# Interface edits in a minibinder for tRNA pseudouridine synthase B

The target is tRNA pseudouridine synthase B from a Flavobacteriales bacterium, an enzyme that converts uridine in tRNA to pseudouridine. The site spans helices, loops and a short piece of strand, and mixes hydrophobic and charged side chains.

Target sequence: MFINNLDQASKILLIDKPKDWTSFDVVKKIRGLVKKKYNIKKIKVGHSGTLDPLATGLLVVCVGNKTKDIRNLELLEKEYVGTIKLGCITDSFDSETPEKERKTYSHLSEKDIADVLCKFHGSIQQLPPIFSAIKVKGERLYKKARRGDKNIELKKRSITILDLKLESVNLPLVKFKVKCSKGTYIRSLAHDIGQKLNCGAYLYELRRVGVGQYKIKDAQSINDIFASL

The binder has 87 residues and meets the site with two helices and their adjoining loops.

Starting sequence: GDDEDLLTPEEMAILVQLLVQLFVQYMEYQMELNPNPDASNAKTLGEAFINAFQEVAKKMGPDEAQGREFARRARERMKEEYKKRLQ

This is the structural model for those sequences.
Amino acid sequence: MFINNLDQASKILLIDKPKDWTSFDVVKKIRGLVKKKYNIKKIKVGHSGTLDPLATGLLVVCVGNKTKDIRNLELLEKEYVGTIKLGCITDSFDSETPEKERKTYSHLSEKDIADVLCKFHGSIQQLPPIFSAIKVKGERLYKKARRGDKNIELKKRSITILDLKLESVNLPLVKFKVKCSKGTYIRSLAHDIGQKLNCGAYLYELRRVGVGQYKIKDAQSINDIFASL
Amino acid sequence: GDDEDLLTPEEMAILVQLLVQLFVQYMEYQMELNPNPDASNAKTLGEAFINAFQEVAKKMGPDEAQGREFARRARERMKEEYKKRLQ
């Protein structure tokens, strides 16, 4: 028996995104499953905030009429657990690109690291990861040069770190938990912590565990979605 | 738009100036985070960021030759500006 009903298909799904999938890969998979389950030819599916391919954890996916909620969901606070690797940097500020510029870190105590983390609580100014900033601005620079426009300003973004906890230290790895406002670049946070520690760092692992009221404990794997539709 | 035409000398000079402005703003942000870095860390970070900006610069411009010339000029300017901030 086929049920051809948009209302029955319209849901908010909490997905535990696996590593190396893009957020779009998850959306595409869900769209295919929903179309098959409800025998629907066209349905809107979207998500409320991108997770990088190397990140895992909570992706909030809206199906059908629930896609109208995406804008409000994007505004919600986020919670992450993650790991910073000290003693080197990468161009991407995460594990996507090779490590370089090695520095010593063995002199750092847990107290040294905790003290630096405290400096990032509250309202702070943040620049996006360097390659993200250059890529976006590079296209604009070309056009500005063509029209004789000689100035550009890189504006810092105001974000709020609501809570930042040191979870464990096993040098060079530092595990943390953070609660932050929308638009926070955790990759930039990891890099900036490493700079304040004078040894460099990058975001080694990242897992989103919360989006507003939605929590990872209520999320399901990709493999379990069809049964729950 | 003539986006695929070669850059004029003036356009090239402006493009160099713009990329260097972005580099300086990034470097000043990094120096605010760690105003008294050890000399080795400061040198390593500067070189890493100059190299990152240079890789992007090589891909800018209408052809490979102008990209290389842009990257060469940008690197010279970024090194100069970085040295000023280390003194």
């Amino acid at each position: 028996m086929f049920i051809n009903n948009l209302d029955q298909a319209s849901k908010i799904l909490l997905i535990d995104k696996p590593k190396d999938w893009t957020s779009f890969d998850v959306v595409k998979k869900i769209r295919g499953l929903v179309k098959k389950k409800y025998n629907i030819k066209k349905i809107k599916v979207g998500h409320s905030g991108t997770l990088d391919p190397l990140a895992t954890g909570l992706l909030v996916v809206c199906v059908g009429n629930k896609t109208k909620d995406i804008r409000n969901l994007e505004l919600l606070e986020k919670e992450y657990v993650g790991t910073i690797k000290l003693g080197c940097i990468t161009d991407s500020f995460d594990s996507e690109t090779p490590e370089k510029e090695r520095k010593t870190y063995s002199h750092l105590s847990e107290k040294d690291i905790a003290d630096v983390l405290c400096k990032f609580h509250g309202s702070i100014q943040q620049l996006p990861p360097i390659f993200s900033a250059i890529k976006v601005k590079g296209e604009r620079l070309y056009k500005k040069a063509r029209r004789g426009d000689k100035n550009i300003e890189l504006k810092k973004r105001s974000i709020t770190i609501l809570d930042l906890k040191l979870e464990s230290v096993n040098l060079p790895l530092v595990k943390f938990k953070v609660k932050c406002s929308k638009g926070t670049y955790i990759r930039s946070l990891a890099h900036d912590i490493g700079q304040k520690l004078n040894c460099g760092a990058y975001l080694y692992e990242l897992r989103r565990v919360g989006v507003g009221q939605y929590k990872i404990k209520d999320a399901q794997s990709i493999n379990d979605i069809f049964a729950s539709l | 738009g003539d986006d695929e035409d070669l850059l004029t000398p003036e356009e090239m000079a402006i493009l160099v100036q713009l990329l260097v402005q972005l580099f300086v703003q990034y470097m000043e942000y990094q120096m605010e985070l760690n105003p008294n870095p050890d000399a080795s860390n400061a040198k390593t970070l500067g070189e890493a960021f100059i190299n990152a900006f240079q890789e992007v610069a090589k891909k800018m411009g209408p052809d490979e030759a102008q990209g290389r010339e842009f990257a060469r000029r940008a690197r010279e300017r970024m090194k100069e500006e970085y040295k000023k901030r280390l003194q």

All structures and binding outcomes here come from computational predictions of the complex, not from measurement. Each step edits the parent, the best design so far, and a variant becomes the parent only if it improves on it.

## The two helices and the N-terminal loop

Step 1 changes tyrosine 26, leucine 45 and alanine 52 each to methionine, and the modelled interaction stays about the same. The binder's Tyr26 lies against target Leu127, Ile130, Ala133 and Leu154 and hydrogen-bonds to the Pro128 backbone, whereas methionine keeps only Ile130. Position 45 loses target Gln195, and position 52 shifts from target Phe131 to Ile134. New contacts elsewhere may offset the losses.

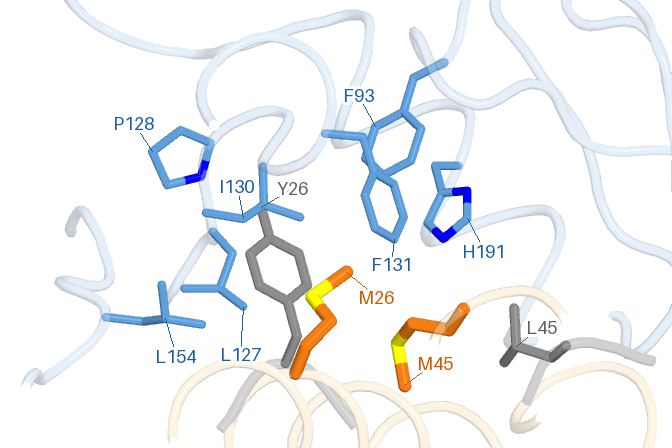
Tyrosine 26 and leucine 45 to methionine near target Leu127, Ile130 and Phe131, with old side chains gray, new ones orange and target residues blue. Throughout, dashed lines are the polar contacts of just the one model drawn; some don't hold up in repeat predictions, and the text doesn't count them.

Step 2 combines leucine 22 to glutamate, tyrosine 29 to lysine and aspartate 38 to threonine. The modelled interface deteriorates sharply, and the binder cannot be placed reliably. In the parent, Leu22 sits among target Lys137, Leu141, Ile152 and Leu154, Tyr29 hydrogen-bonds to target Asp192, and Asp38 forms a salt bridge with target Lys103. Putting a charge among the hydrophobic neighbours of position 22 is plausibly costly, although any of the edits could contribute.

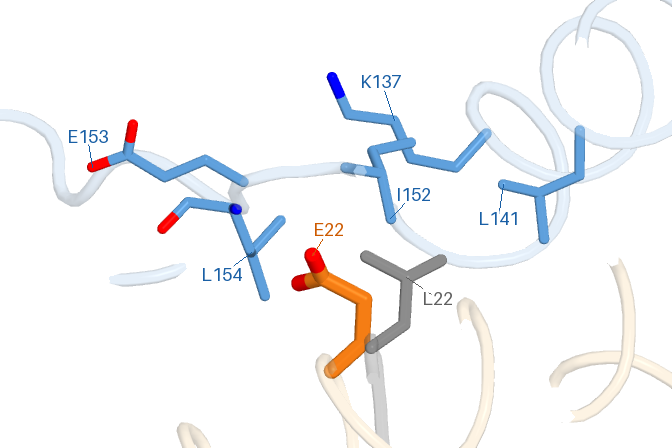
Leucine 22 to glutamate, overlaid on the parent's pose, with target Leu141, Ile152 and Leu154.

In step 3, leucine 7 to isoleucine leaves the modelled interface essentially unchanged. This loop residue keeps its contact with target Tyr142 but loses Arg146, suggesting that its packing against the arginine is dispensable.

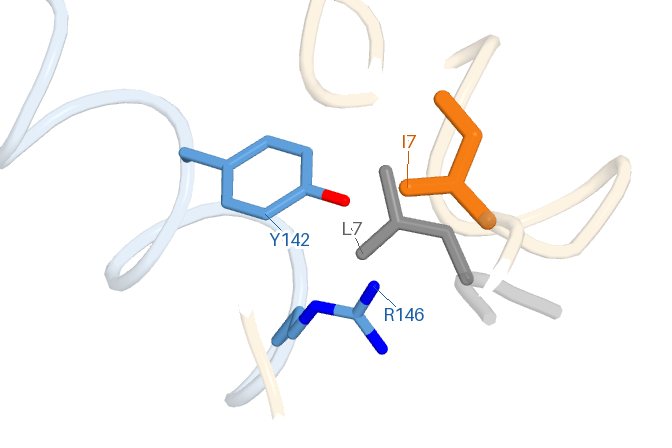
Leucine 7 to isoleucine beside target Tyr142 and Arg146.

Step 4, leucine 6 to glutamate, also makes little difference to the modelled interaction. A backbone hydrogen bond to target Arg146 gives way to a glancing contact, and no salt bridge forms despite the opposite charges.

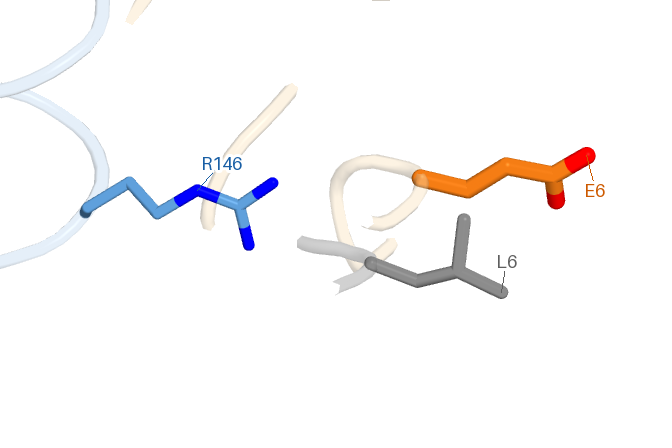
Leucine 6 to glutamate beside target Arg146.

Step 5 changes glutamate 11 to tyrosine, tyrosine 26 to valine and glutamine 30 to threonine. The modelled interaction gets far weaker, with no dependable binding arrangement. Along the first helix, the edits replace a salt-bridge partner of target Arg146, a ring lying on target Leu127 and Ile130, and a hydrogen-bond partner of target His191. Their separate costs are unknown.

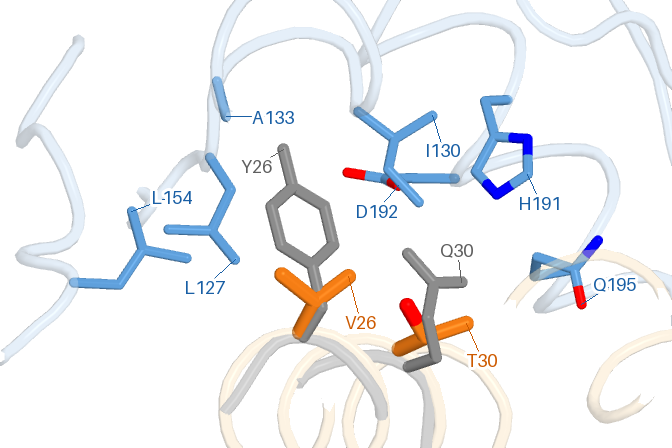
Tyrosine 26 to valine and glutamine 30 to threonine, overlaid on the parent's pose, with target Leu127, Ile130 and His191.

With alanine 52 to glycine in step 6, the modelled interface improves. The alanine methyl group on the second helix rests on target Phe131, which glycine only grazes. Elsewhere, binder Gln30 and Thr44 gain hydrogen bonds to target Asp192 and Lys103, respectively, while binder Tyr29 loses target Lys156. Removing the methyl group may let the helices settle differently. This variant becomes the parent.

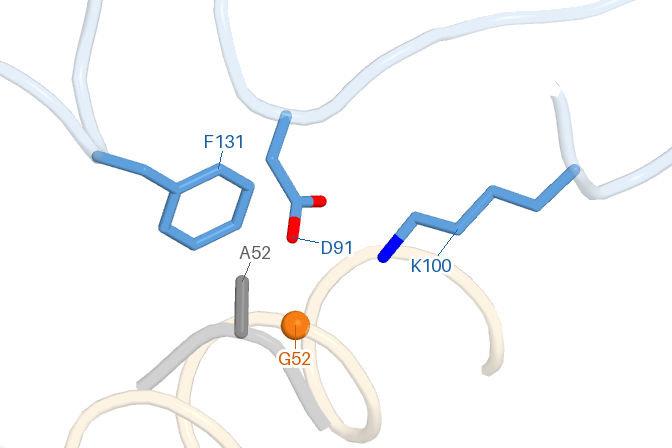
Alanine 52 to glycine with target Asp91, Lys100 and Phe131.

## Helical faces along target Phe131 and Lys150

Step 7 brings together glutamine 17 to tyrosine, asparagine 34 to leucine and glycine 52 to glutamate, and the modelled interaction gets weaker. Binder Tyr17 touches target Lys150 but lacks glutamine's hydrogen bond to its backbone. Binder Leu34 cannot make asparagine's bonds to target Gln195 and Asn198, and binder Gln21 also loses its bonds to the target backbone. The glutamate reaches target Ile89 and Phe131, apparently without making up for these polar losses.

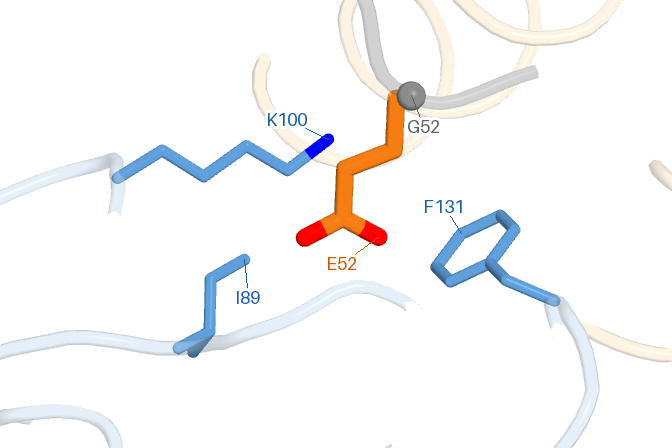
Glycine 52 to glutamate with target Ile89, Lys100 and Phe131.

Step 8 changes serine 40 to aspartate, asparagine 41 to threonine and phenylalanine 49 to isoleucine. The modelled interface holds about level. Position 40 has no stable partner in either form, and position 41 keeps target Asn198 but loses its hydrogen bond to Lys103. Binder Phe49 contacts target Phe93, Ile130, Phe131 and His191, whereas isoleucine merely brushes Phe131. The contacts do not explain why this loss is tolerated.

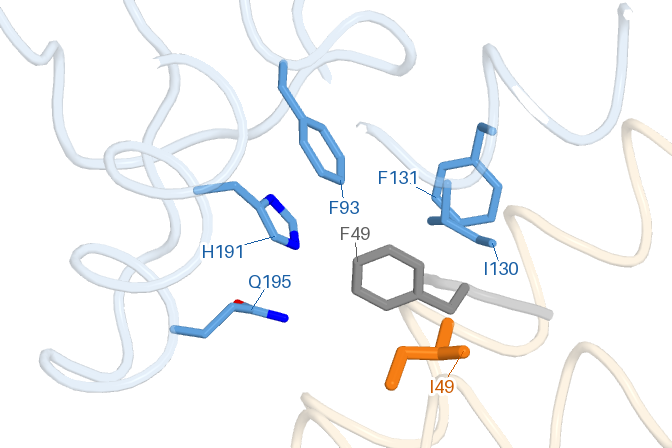
Phenylalanine 49 to isoleucine with target Phe93, Ile130, Phe131 and His191.

Leucine 19 to arginine, in step 9, weakens the modelled interaction. Both side chains only skim target Ile134, and arginine also skims Leu141. Elsewhere some contacts appear while others vanish, including that of binder Leu15 with target Ala145. A long, charged side chain probably fits poorly beside this hydrophobic surface.

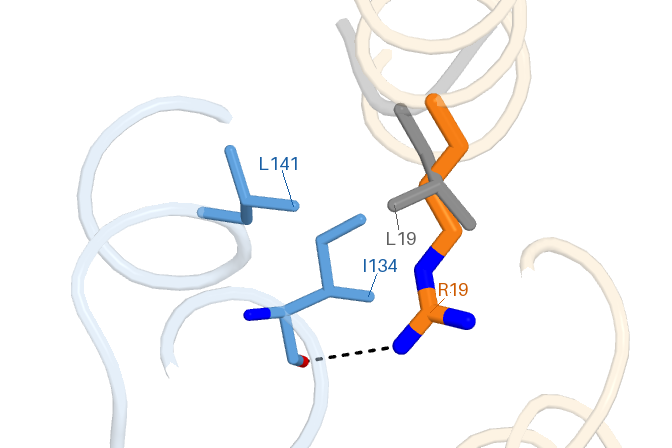
Leucine 19 to arginine near target Ile134 and Leu141.

Step 10 combines isoleucine 14 to threonine, asparagine 41 to glutamine and glycine 52 to alanine, and the modelled interface deteriorates. The smaller threonine keeps target Ala145 and Lys150 but loses Gly148. Position 41 switches its hydrogen bond from target Lys103 to Asn198. Alanine again rests on target Phe131, and reversing step 6 in this way likely accounts for part of the decline.

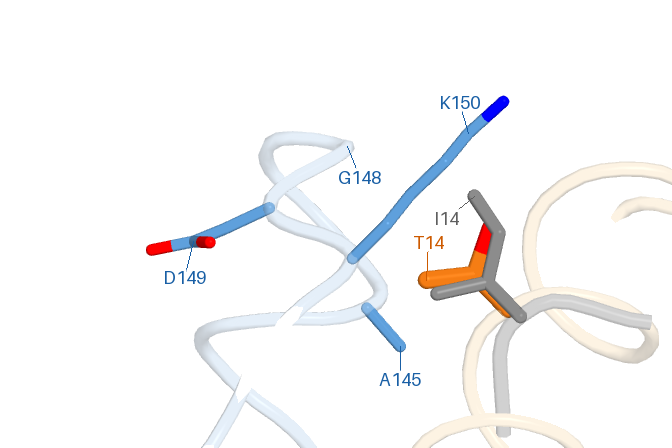
Isoleucine 14 to threonine with target Ala145, Gly148 and Lys150.

In step 11, glutamine 21 to glutamate gives a modelled interaction comparable to the parent's. The amide hydrogen-bonds to the backbone of target Lys150 and Ile152. The carboxylate, which cannot donate a hydrogen bond, simply rests against Ile152, so these bonds appear expendable on their own.

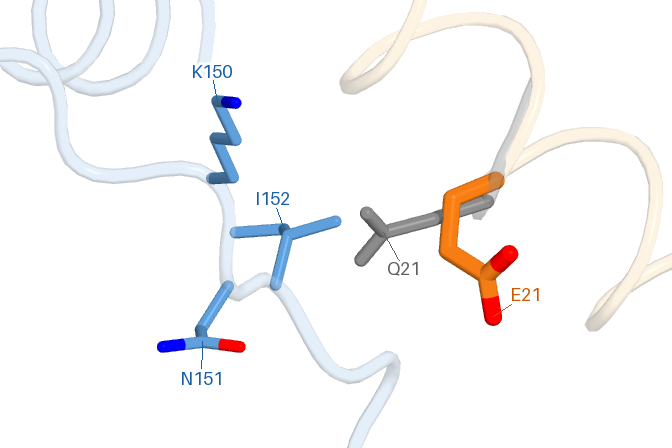
Glutamine 21 to glutamate with target Lys150, Asn151 and Ile152.

## Loop contacts and aromatic packing

Step 12 changes aspartate 5 to glutamine, with no appreciable effect on the modelled interface. The residue keeps its backbone hydrogen bond to target Arg146 and adds one to Tyr142. Because it binds through the main chain, its side chain may matter little.

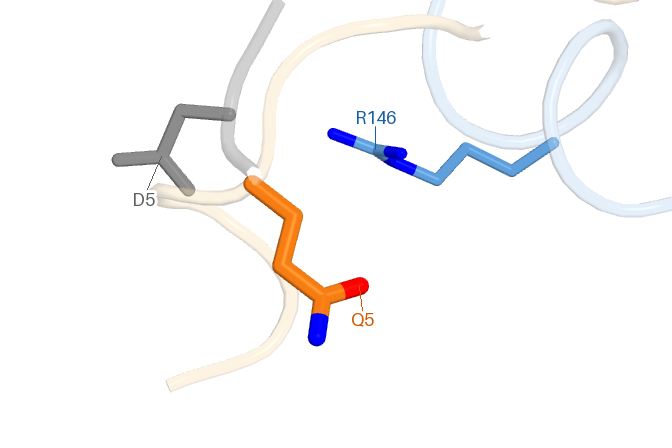
Aspartate 5 to glutamine near target Arg146.

After tyrosine 26 to arginine in step 13, the modelled interaction is about as strong as before. In this parent, the tyrosine contacts target Ile130 and hydrogen-bonds to His191. Arginine instead lies along target Phe93 and Leu127 and bonds to the Pro128 backbone. Its long stem and polar tip seem to offer an equivalent mix of packing and hydrogen bonding.

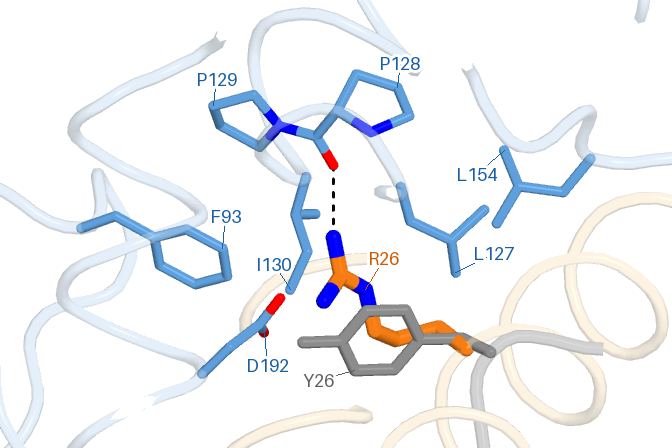
Tyrosine 26 to arginine with target Phe93, Leu127, Pro128 and Ile130.

Step 14 changes phenylalanine 53 to isoleucine, and the modelled interaction gets weaker. The ring on the second helix spans target Ile130, Phe131 and Ile134, while isoleucine reaches only Ile134. Hydrogen bonds from the first helix to target His191, Asp192 and Lys196 also disappear. As both residues are hydrophobic, the ring's size and shape are probably what count.

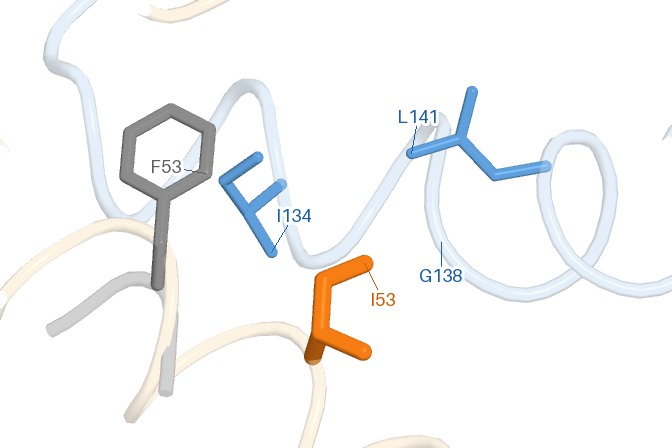
Phenylalanine 53 to isoleucine, with the parent overlaid on the new pose, near target Ile134, Gly138 and Leu141.

Leucine 7 to tryptophan, in step 15, leaves the modelled interface much as it was. The indole lies against target Tyr142 as leucine does, while binder Asp5 and Leu6 lose their backbone bonds to target Arg146. Together with step 3, this suggests that hydrophobic side chains of different sizes serve similarly here.

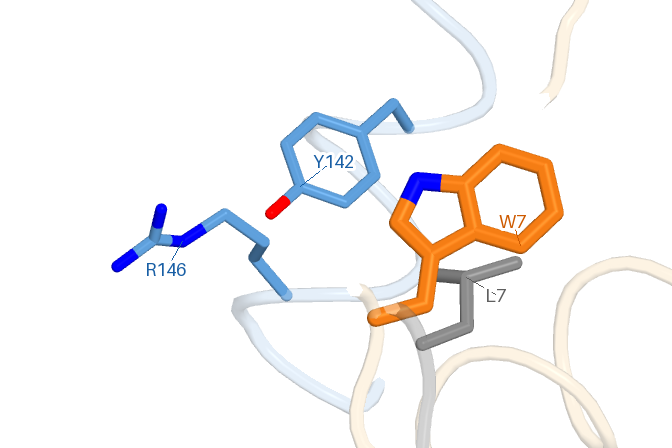
Leucine 7 to tryptophan beside target Tyr142 and Arg146.

## The first helix from target Ala145 to His191

Step 16 changes aspartate 5 to asparagine, isoleucine 14 to asparagine and proline 62 to isoleucine. The modelled interaction gets stronger. Where binder Ile14 offers only packing, Asn14 stays against target Ala145 and hydrogen-bonds to its backbone and to target Lys150. The backbone bond of binder residue 5 moves from target Arg146 to Tyr142, and binder Glu4 takes up the arginine. Binder Ile62 touches target Tyr142 just as proline does. The new bonds at position 14 are a plausible cause, but that edit is not tested alone. All three edits are carried forward.

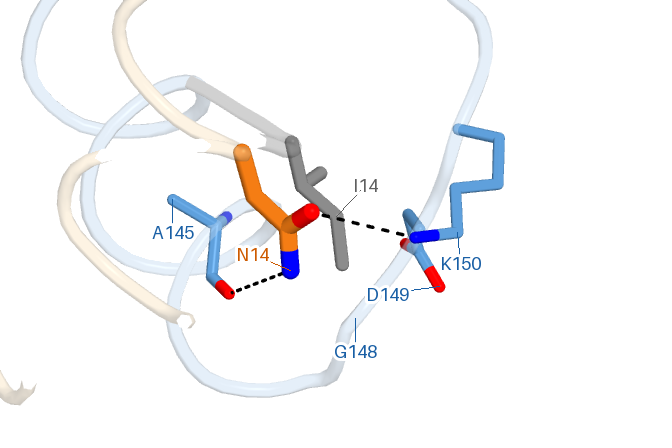
Isoleucine 14 to asparagine with target Ala145, Asp149 and Lys150.

Step 17 combines leucine 19 to aspartate, leucine 22 to alanine and methionine 60 to isoleucine. The modelled interface deteriorates severely, leaving the binder's position uncertain. Both leucines of the parent cover target Leu141, and Leu22 also reaches target Ile152 and Leu154. Binder Met60 lies on target Glu139 and Tyr142. Adding charge and removing bulk around target Leu141 would fit the declines in steps 2 and 9, though the methionine edit may contribute too.

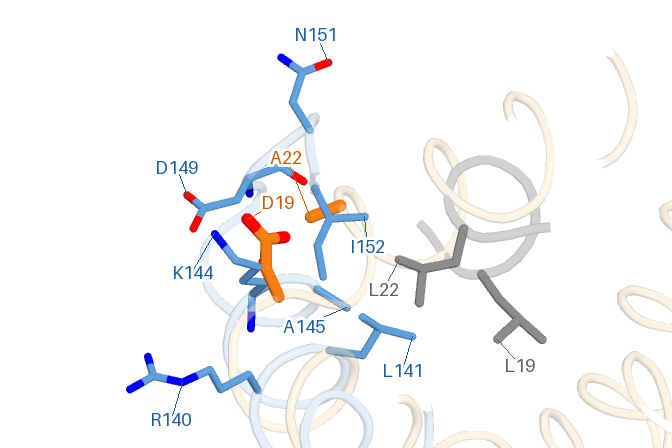
Leucine 22 to alanine and leucine 19 to aspartate, overlaid on the parent's pose, with target Leu141, Lys144 and Ile152.

In step 18, glutamine 30 to aspartate improves the modelled interface. The shorter side chain keeps the hydrogen bond to target His191 and the contact with Gln195, and now also packs against the histidine. Binder Tyr29 gains a bond to the backbone of target Gln125, and binder Pro35 meets target Asn198. A closer fit may outweigh repulsion from the nearby target Asp192. The edit is kept.

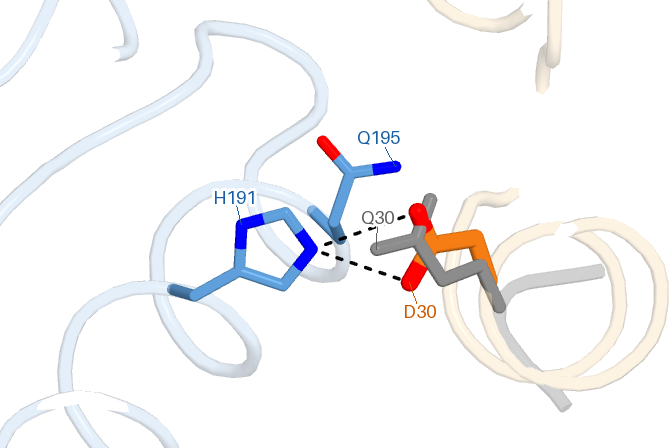
Glutamine 30 to aspartate with target His191 and Gln195.

## The whole interface

The best design is the product of step 18. It carries aspartate 5 to asparagine, isoleucine 14 to asparagine, glutamine 30 to aspartate, alanine 52 to glycine and proline 62 to isoleucine. Its modelled interaction is far stronger than that of the starting design, and its interface is predicted with confidence.

Final sequence: GDDENLLTPEEMANLVQLLVQLFVQYMEYDMELNPNPDASNAKTLGEAFINGFQEVAKKMGIDEAQGREFARRARERMKEEYKKRLQ

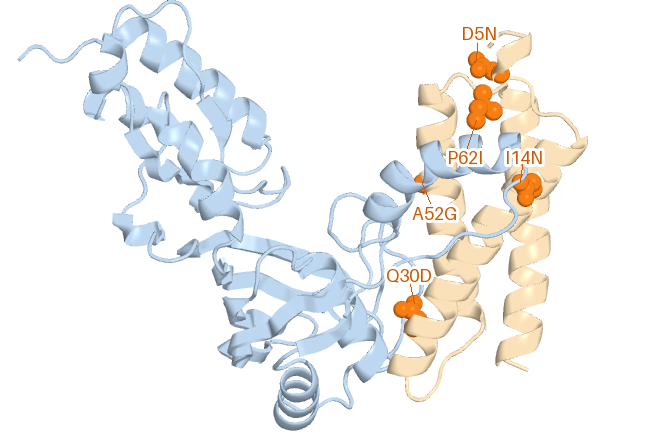
The final complex, with the target pale blue, the binder pale orange and side chains that differ from the start as orange spheres.

The predictions favor a hydrophobic face on the first helix, with binder Leu15, Leu18, Leu19 and Leu22 covering the patch around target Leu141, Ala145, Ile152 and Leu154. On the second helix they prefer phenylalanine to isoleucine at position 53, whose ring ends up against target Gly138 and Leu141, and glycine to alanine at position 52.

Around this core they favor polar side chains. Binder Asn14, Gln17 and Gln25 hydrogen-bond to the target backbone between Ala145 and Leu154, while binder Tyr29, Asp30 and Asn34 engage target Asp192, His191 and Asn198, respectively. Binder Glu11 and the N-terminal backbone hold target Arg146. Of the retained edits, only those at positions 30 and 52 show a predicted benefit individually, and binder positions 5, 6, 7, 21 and 26 tolerate the single edits tried.

The predictions argue against arginine at binder position 19 and against losing the ring at 53. With less certainty, because the edits come in groups, they also disfavor aspartate at 19, a charged or very small residue at 22, and removing several polar contacts at once.